# Substitutions in a nanobody modelled against a phage terminase small subunit

The surface covered by the starting nanobody was largely helical, with hydrophobic side chains set among polar and charged ones. It belonged to a P27 family phage terminase small subunit from Coriobacteriia. All structures and binding changes described here were computed, and none was measured.

Target sequence: MPPTKPPGIARDAFKSAKWDELTQGRNFTMSDMPVLALLVQWYAVVQRCIDDMSDAGGQVAYQNDMGDLKALPQIGIMKQASAEIRQLNKQLGINDEAGRRPPLAARPSSSPS

Starting nanobody: EVQLVESGGGLVQAGGSLRLSCAASGFTSSHYLMTWYRQAPGKEREWVAAITSSGNTKYADSVKGRFTISRDNSKNTVYLQMNSLKPEDTAVYYCNVLLLTDSGNLENYWGQGTQVTVSS

Structure prediction before any mutation:
Amino acid sequence: MPPTKPPGIARDAFKSAKWDELTQGRNFTMSDMPVLALLVQWYAVVQRCIDDMSDAGGQVAYQNDMGDLKALPQIGIMKQASAEIRQLNKQLGINDEAGRRPPLAARPSSSPS
Amino acid sequence: EVQLVESGGGLVQAGGSLRLSCAASGFTSSHYLMTWYRQAPGKEREWVAAITSSGNTKYADSVKGRFTISRDNSKNTVYLQMNSLKPEDTAVYYCNVLLLTDSGNLENYWGQGTQVTVSS
């Protein structure tokens, strides 16, 4: 039985859209619901960091002369979120075999085949 | 790999307009920050404008009201419309993307730049 979108996720446009993206075309069960919900929350953290860096007086991520990403407070949070997302994706089997999301034009069909 | 290609630069008279493009290839991500920077000869690189994957935009004070950043989600392309150009806008313009891949990796890329020259 597919997992039901939690109310807190359903009420938030970003989280609701991310839940739909993650669950479309995949066979999750009710037992996956807590992990899916946590994964959505970490994506929301990432999005908040992205928006906050944009809003906080125009400072955004940049590289120094050696190619290093300059650390802002939001970058540290995004690094933590990145690690959590990778672990949850592995737990859910979302990125098995591929390693990267396919290009938009090459995404799997949503047709019932 | 991810590549960013800037285009649309050139020579323009003061008061004129240019539209820059930053075309991204090799990435598919719904979580990114794309940013325009510029660097004039002998000056430090400075931030100009940013747009997020959610559509939020922000501008440096020096360009507010004159520049507009926008994107085409279907083409992975970000635009910078530059109006009422001034000689002090002369610089190499670079685009940058910070993104989270769908496998959860945080990555940062720079384009090679496009020259904008505004003559008085």

Residues are numbered sequentially along each chain, without an antibody numbering scheme. Initially, CDR1 reached target Phe14, Lys18, Tyr43, Gln47 and Met53, CDR2 lay around Ile50 and Asp51, and CDR3 covered the stretch from Met78 to Arg86. Each mutant was built from and compared with the reference, meaning the best design up to that point.

## 1. Y32M

Carrying Y32M, the binder was predicted to attach less firmly, and the starting design remained the reference. In CDR1, tyrosine and methionine both only grazed target Ile50. The pose shifted, however, and binder Lys58 lost its packing against target Ser54. The aromatic ring may have supported the loop's shape, since its direct contact explained little.

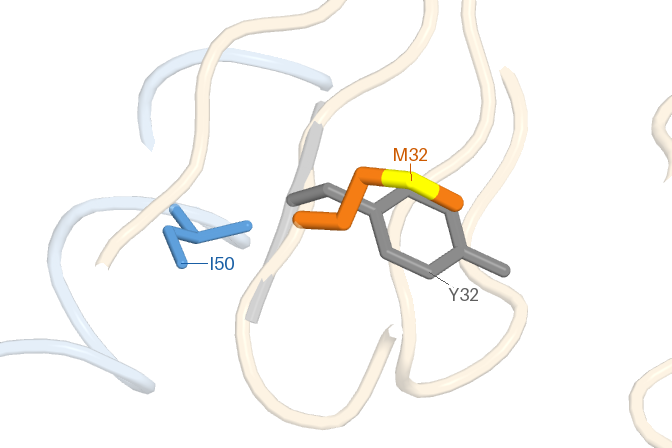
Y32M beside target Ile50, with the old side chain in gray, the new one in orange and target residues in blue. Here and below, any dashes link polar atoms that lie close in one sampled model; the discussion ignores those that don't recur across predictions.

## 2. N56I

N56I gave a better predicted binder and became the reference. In CDR2, Asn56 had hydrogen-bonded to target Asp51, whereas isoleucine packed against that residue. The binder repositioned, its Lys58 forming a salt bridge with target Asp55 and its Leu98 reaching target Met53. Because Asp51 had other hydrogen-bond partners, the lost bond may have cost less than the new packing provided.

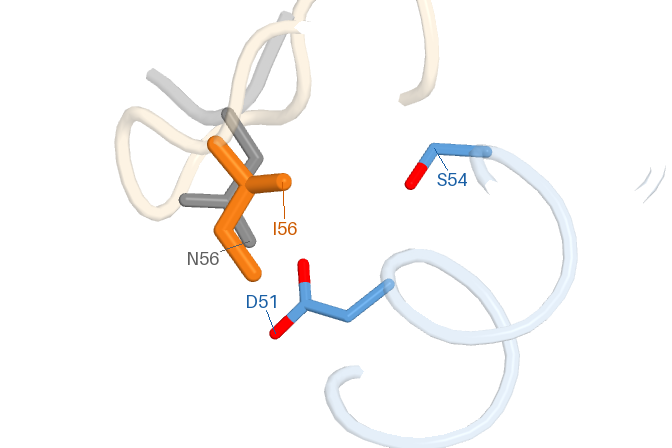
N56I with target Asp51 and Ser54.

## 3. K58L

The modelled K58L complex bound far less tightly than the reference. Lys58 of CDR2 had packed against target Ser54 and paired with Asp55, but the leucine mutant could not be placed reliably on the target. A shorter, uncharged side chain cannot form that salt bridge, which plausibly contributed to the loss.

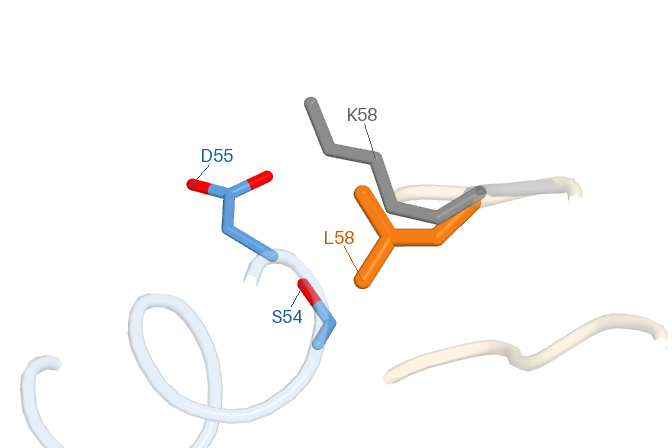
K58L near target Ser54 and Asp55, with the mutant overlaid on the earlier design's pose.

## 4. S54G

S54G was predicted to impair binding and was discarded. The binder's Ser54, in CDR2, had hydrogen-bonded to target Asp51, while glycine made only marginal contact with Gln47 and Asp51. Either the missing hydroxyl or glycine's greater backbone flexibility could have been responsible.

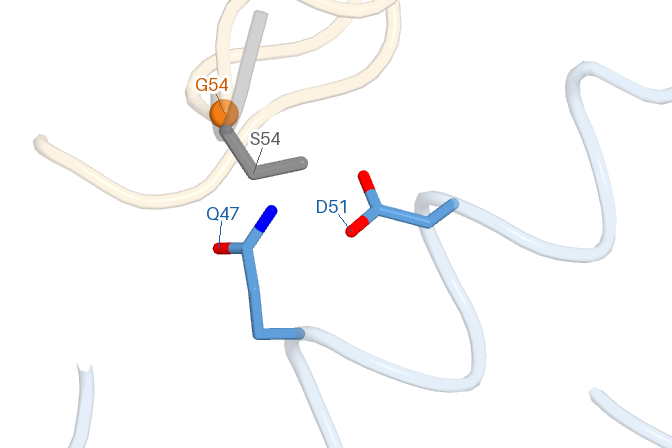
S54G with target Gln47 and Asp51.

## 5. S54A

S54A weakened computed affinity and was not kept. Alanine also lost the hydrogen bond to target Asp51 and merely brushed it and Gln47. Since alanine lacks glycine's unusual flexibility, the two mutants together pointed to the serine hydroxyl, a natural partner for a carboxylate.

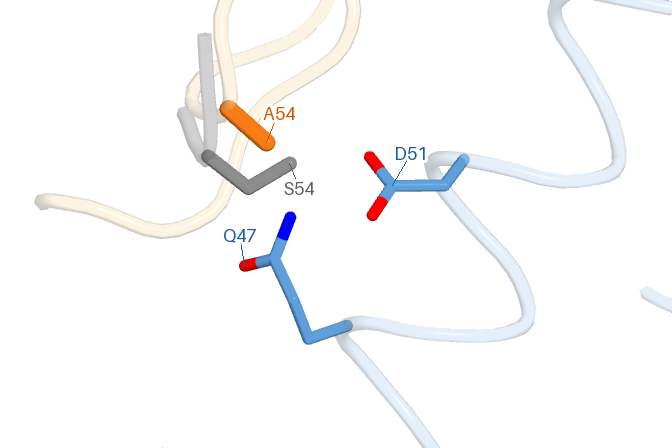
S54A with target Gln47 and Asp51.

## 6. N108R

With N108R, the binder was expected to hold the target less firmly, so the reference stood. Asn108 of CDR3 had packed against target Tyr62 and hydrogen-bonded to its backbone. Arginine instead lay against Val60, in a shifted pose where binder framework Tyr37 bonded to the backbone of target Gly58. These contacts apparently did not make up for the close fit of the shorter amide.

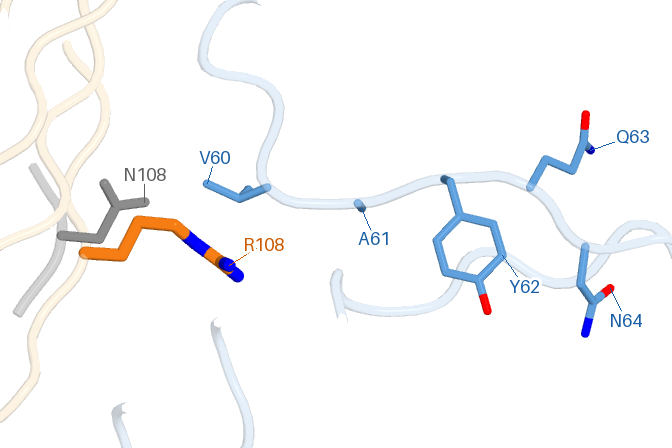
N108R beside the target segment from Val60 to Asn64.

## 7. I56P

I56P made the nanobody a poorer predicted binder than the reference. Isoleucine had packed against target Asp51, but proline held no stable contact and the pose moved. Its ring also restricts the backbone and may have disturbed CDR2.

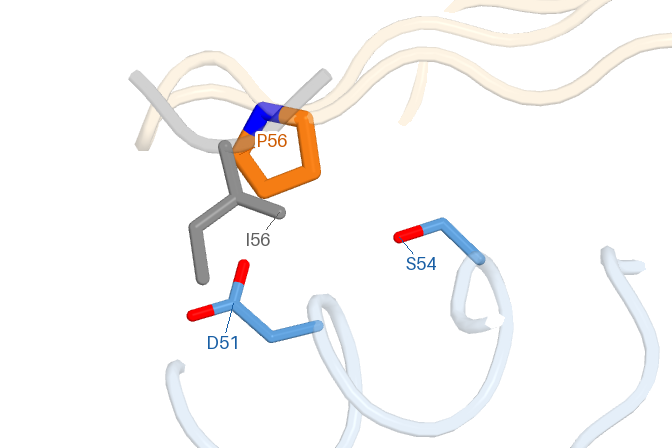
I56P with target Asp51 and Ser54.

## 8. I56A

The I56A complex was computed to bind less tightly, and Ile56 was retained. Alanine gave up the packing on target Asp51 and only skimmed target Ser54 in an altered pose. Along with the proline result, this suggested that the position needed enough side chain to reach Asp51, and that being nonpolar was insufficient.

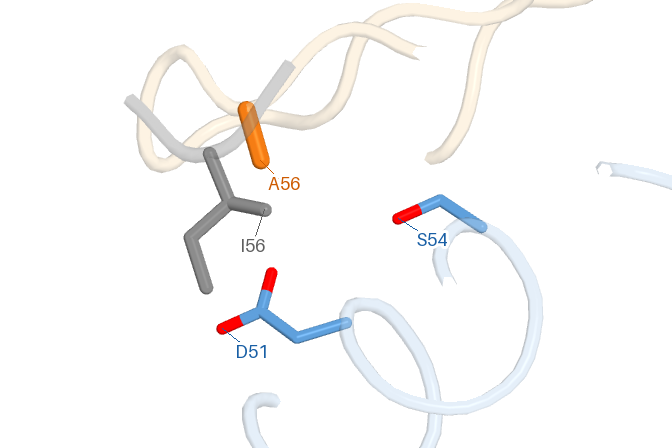
I56A with target Asp51 and Ser54.

## 9. N105Q

N105Q made essentially no difference to predicted binding and was not adopted. At this CDR3 position, both amides made only glancing contact with target Ser82 and Arg86. The extra methylene group found no new partner, consistent with a peripheral site.

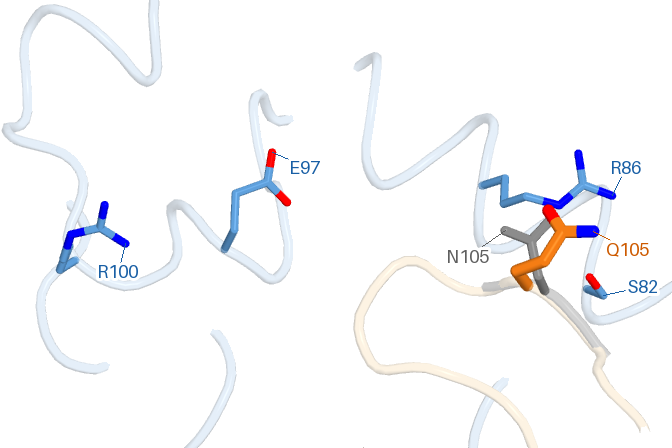
N105Q with target Ser82, Arg86, Glu97 and Arg100.

## 10. S30W

S30W lowered predicted affinity, leaving the reference unchanged. Ser30 of CDR1 had sat at the fringe of target Lys18, Glu21 and Gln47. Tryptophan shifted the pose and made only faint contact with Glu21 and Gln47. A large aromatic ring may have suited this polar edge poorly, although such light contacts left the cause uncertain.

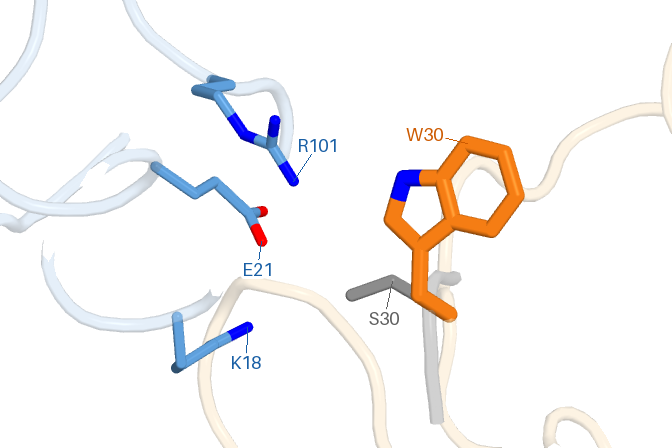
S30W with target Lys18, Glu21 and Arg101.

## 11. L106F

Bearing L106F, the binder was predicted to attach far less firmly, and the substitution was rejected. Leu106 of CDR3 had packed against target Met78 and Lys79, but no dependable pose emerged with phenylalanine. Both side chains are hydrophobic, so the larger, rigid ring probably did not fit the space.

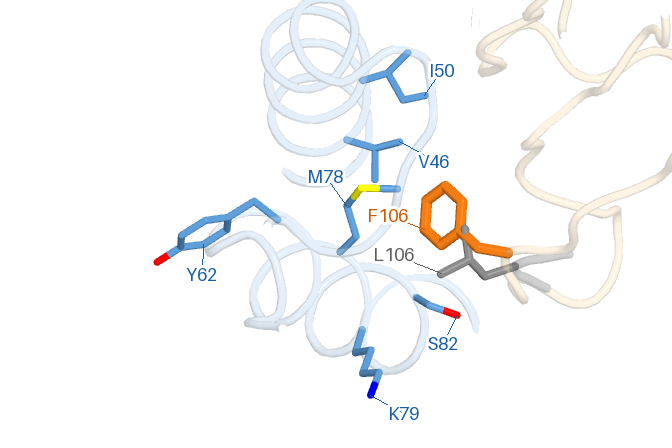
L106F among target residues including Met78, Lys79 and Ser82.

## 12. T52S

T52S produced a better predicted binder and became the reference, carrying N56I with it. Like threonine, serine at this CDR2 position packed against target Ile50 and hydrogen-bonded to Asp51, and it also packed against Asp51. The pose adjusted, and the backbone of binder Asp102 regained a hydrogen bond to target Asn95 seen in the starting design. Removing the methyl group may have let the loop settle closer while preserving the hydroxyl.

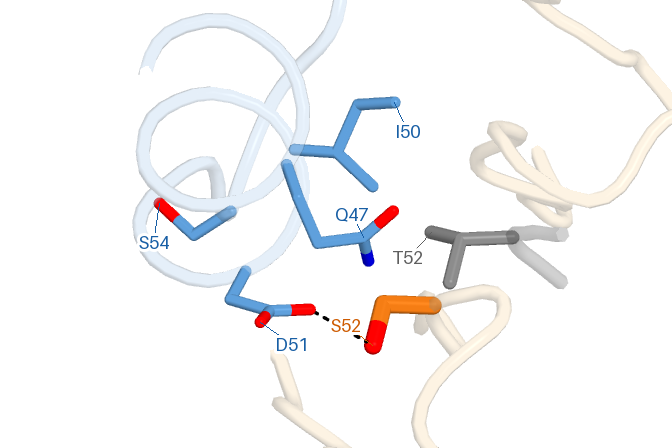
T52S with target Gln47, Ile50, Asp51 and Ser54.

## 13. L98F

The modelled L98F complex bound about as tightly as the reference, which kept Leu98. In CDR3, phenylalanine preserved leucine's packing against target Met53 and Met78 and extended it to Ile75. As the pose shifted, binder Lys58 packed against target Asp55 and binder Leu106 against target Ser82. This hydrophobic patch seemed to have room for a ring, but the added contacts did not explain the unchanged outcome.

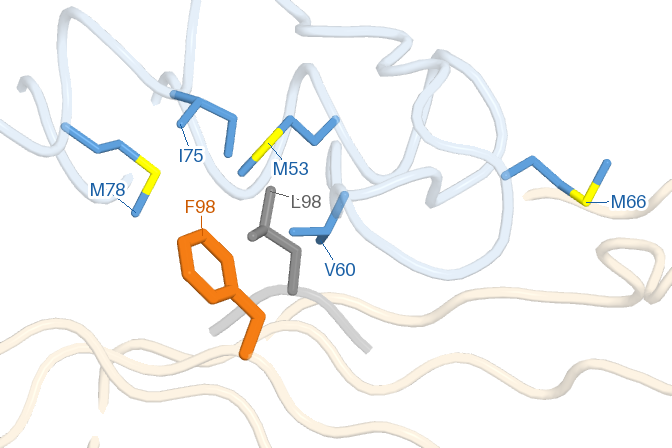
L98F among target residues including Met53, Ile75 and Met78.

## 14. L106R

L106R was predicted to impair binding severely and was dropped. Leucine's packing against target Met78 and Lys79 gave way to a complex with no reliable orientation. Arginine would bring a long, positively charged side chain beside both a hydrophobic methionine and a like-charged lysine, a likely mismatch.

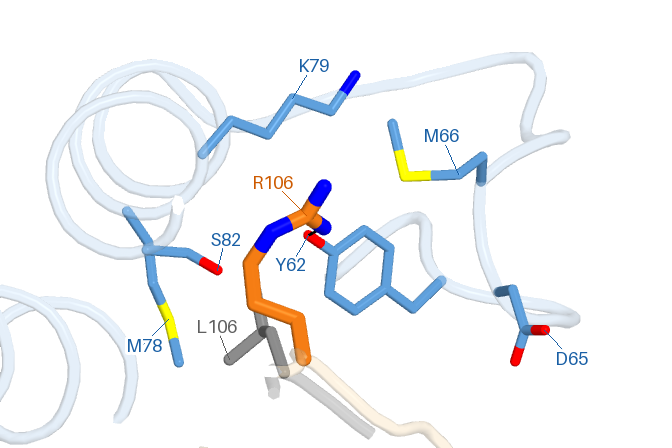
L106R among target residues including Met78, Lys79 and Ser82.

## 15. L106V

L106V reduced computed affinity and was not carried forward. Valine still packed against target Met78 and Lys79. In the shifted pose, binder Ser52 formed a backbone hydrogen bond with target Ser54, binder Lys58 packed against target Asp55, and binder Asn105 bonded to target Arg86. These gains did not account for the decline, which may have reflected the shorter valine filling the site less completely.

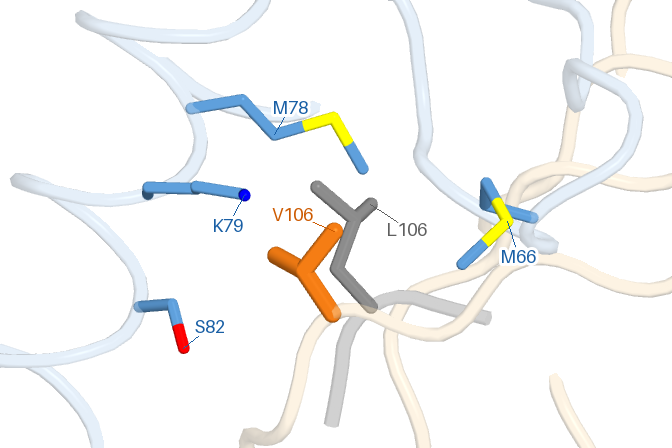
L106V with target Met66, Met78, Lys79 and Ser82.

## 16. L106Q

With L106Q, the binder was expected to attach far less firmly, and the reference was retained. Glutamine kept leucine's packing against target Met78 but lost that against Lys79, and the pose changed. Its polar amide probably suited a surface formed by methionine and the aliphatic part of lysine poorly.

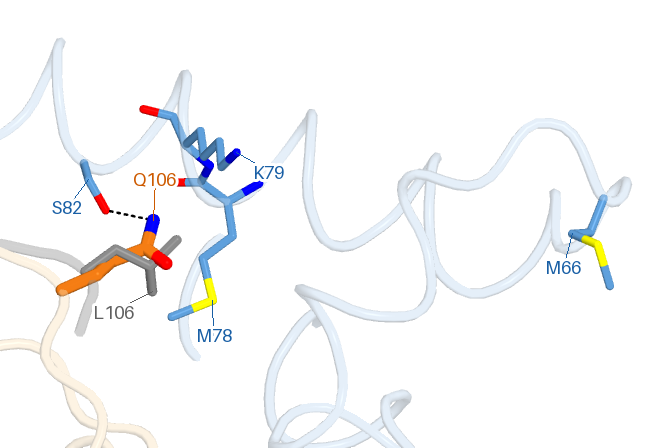
L106Q with target Met66, Met78, Lys79 and Ser82.

## Final design and interface requirements

The best design was N56I+T52S. It was predicted to bind far better than the starting nanobody, with moderate confidence in the modelled interface.

Final nanobody: EVQLVESGGGLVQAGGSLRLSCAASGFTSSHYLMTWYRQAPGKEREWVAAISSSGITKYADSVKGRFTISRDNSKNTVYLQMNSLKPEDTAVYYCNVLLLTDSGNLENYWGQGTQVTVSS

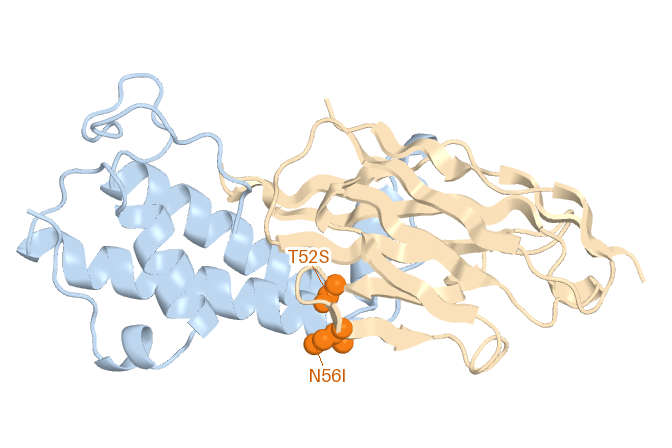
The whole final complex, with the target in pale blue, the binder in pale orange and side chains that differ from the start as orange spheres.

Around target Asp51, the predictions favored small hydroxyl side chains at binder positions 52 and 54, with isoleucine packing alongside at 56. They preferred lysine to leucine at binder position 58, although its salt bridge did not persist in the final model, where it packed against target Ser54.

Against target Met78 and Lys79, the predictions favored a medium-sized aliphatic side chain at binder position 106, where leucine outperformed smaller, aromatic, polar and charged replacements. Binder position 98 accepted leucine or phenylalanine, and 105 accepted either amide. Binder His31, Leu33, Ser53, Leu100 and Gly104 also contributed contacts but were never varied. Nor was Asp102, which lay close to the like-charged target Glu21.

The predictions argued against removing the hydroxyl at binder position 54, shortening the side chain at 56 or replacing Leu106. They also disfavored tryptophan at 30, methionine at 32 and arginine at 108. Overall, they favored side chains that fitted their sites in size and polarity, and added contacts alone did not guarantee an improvement.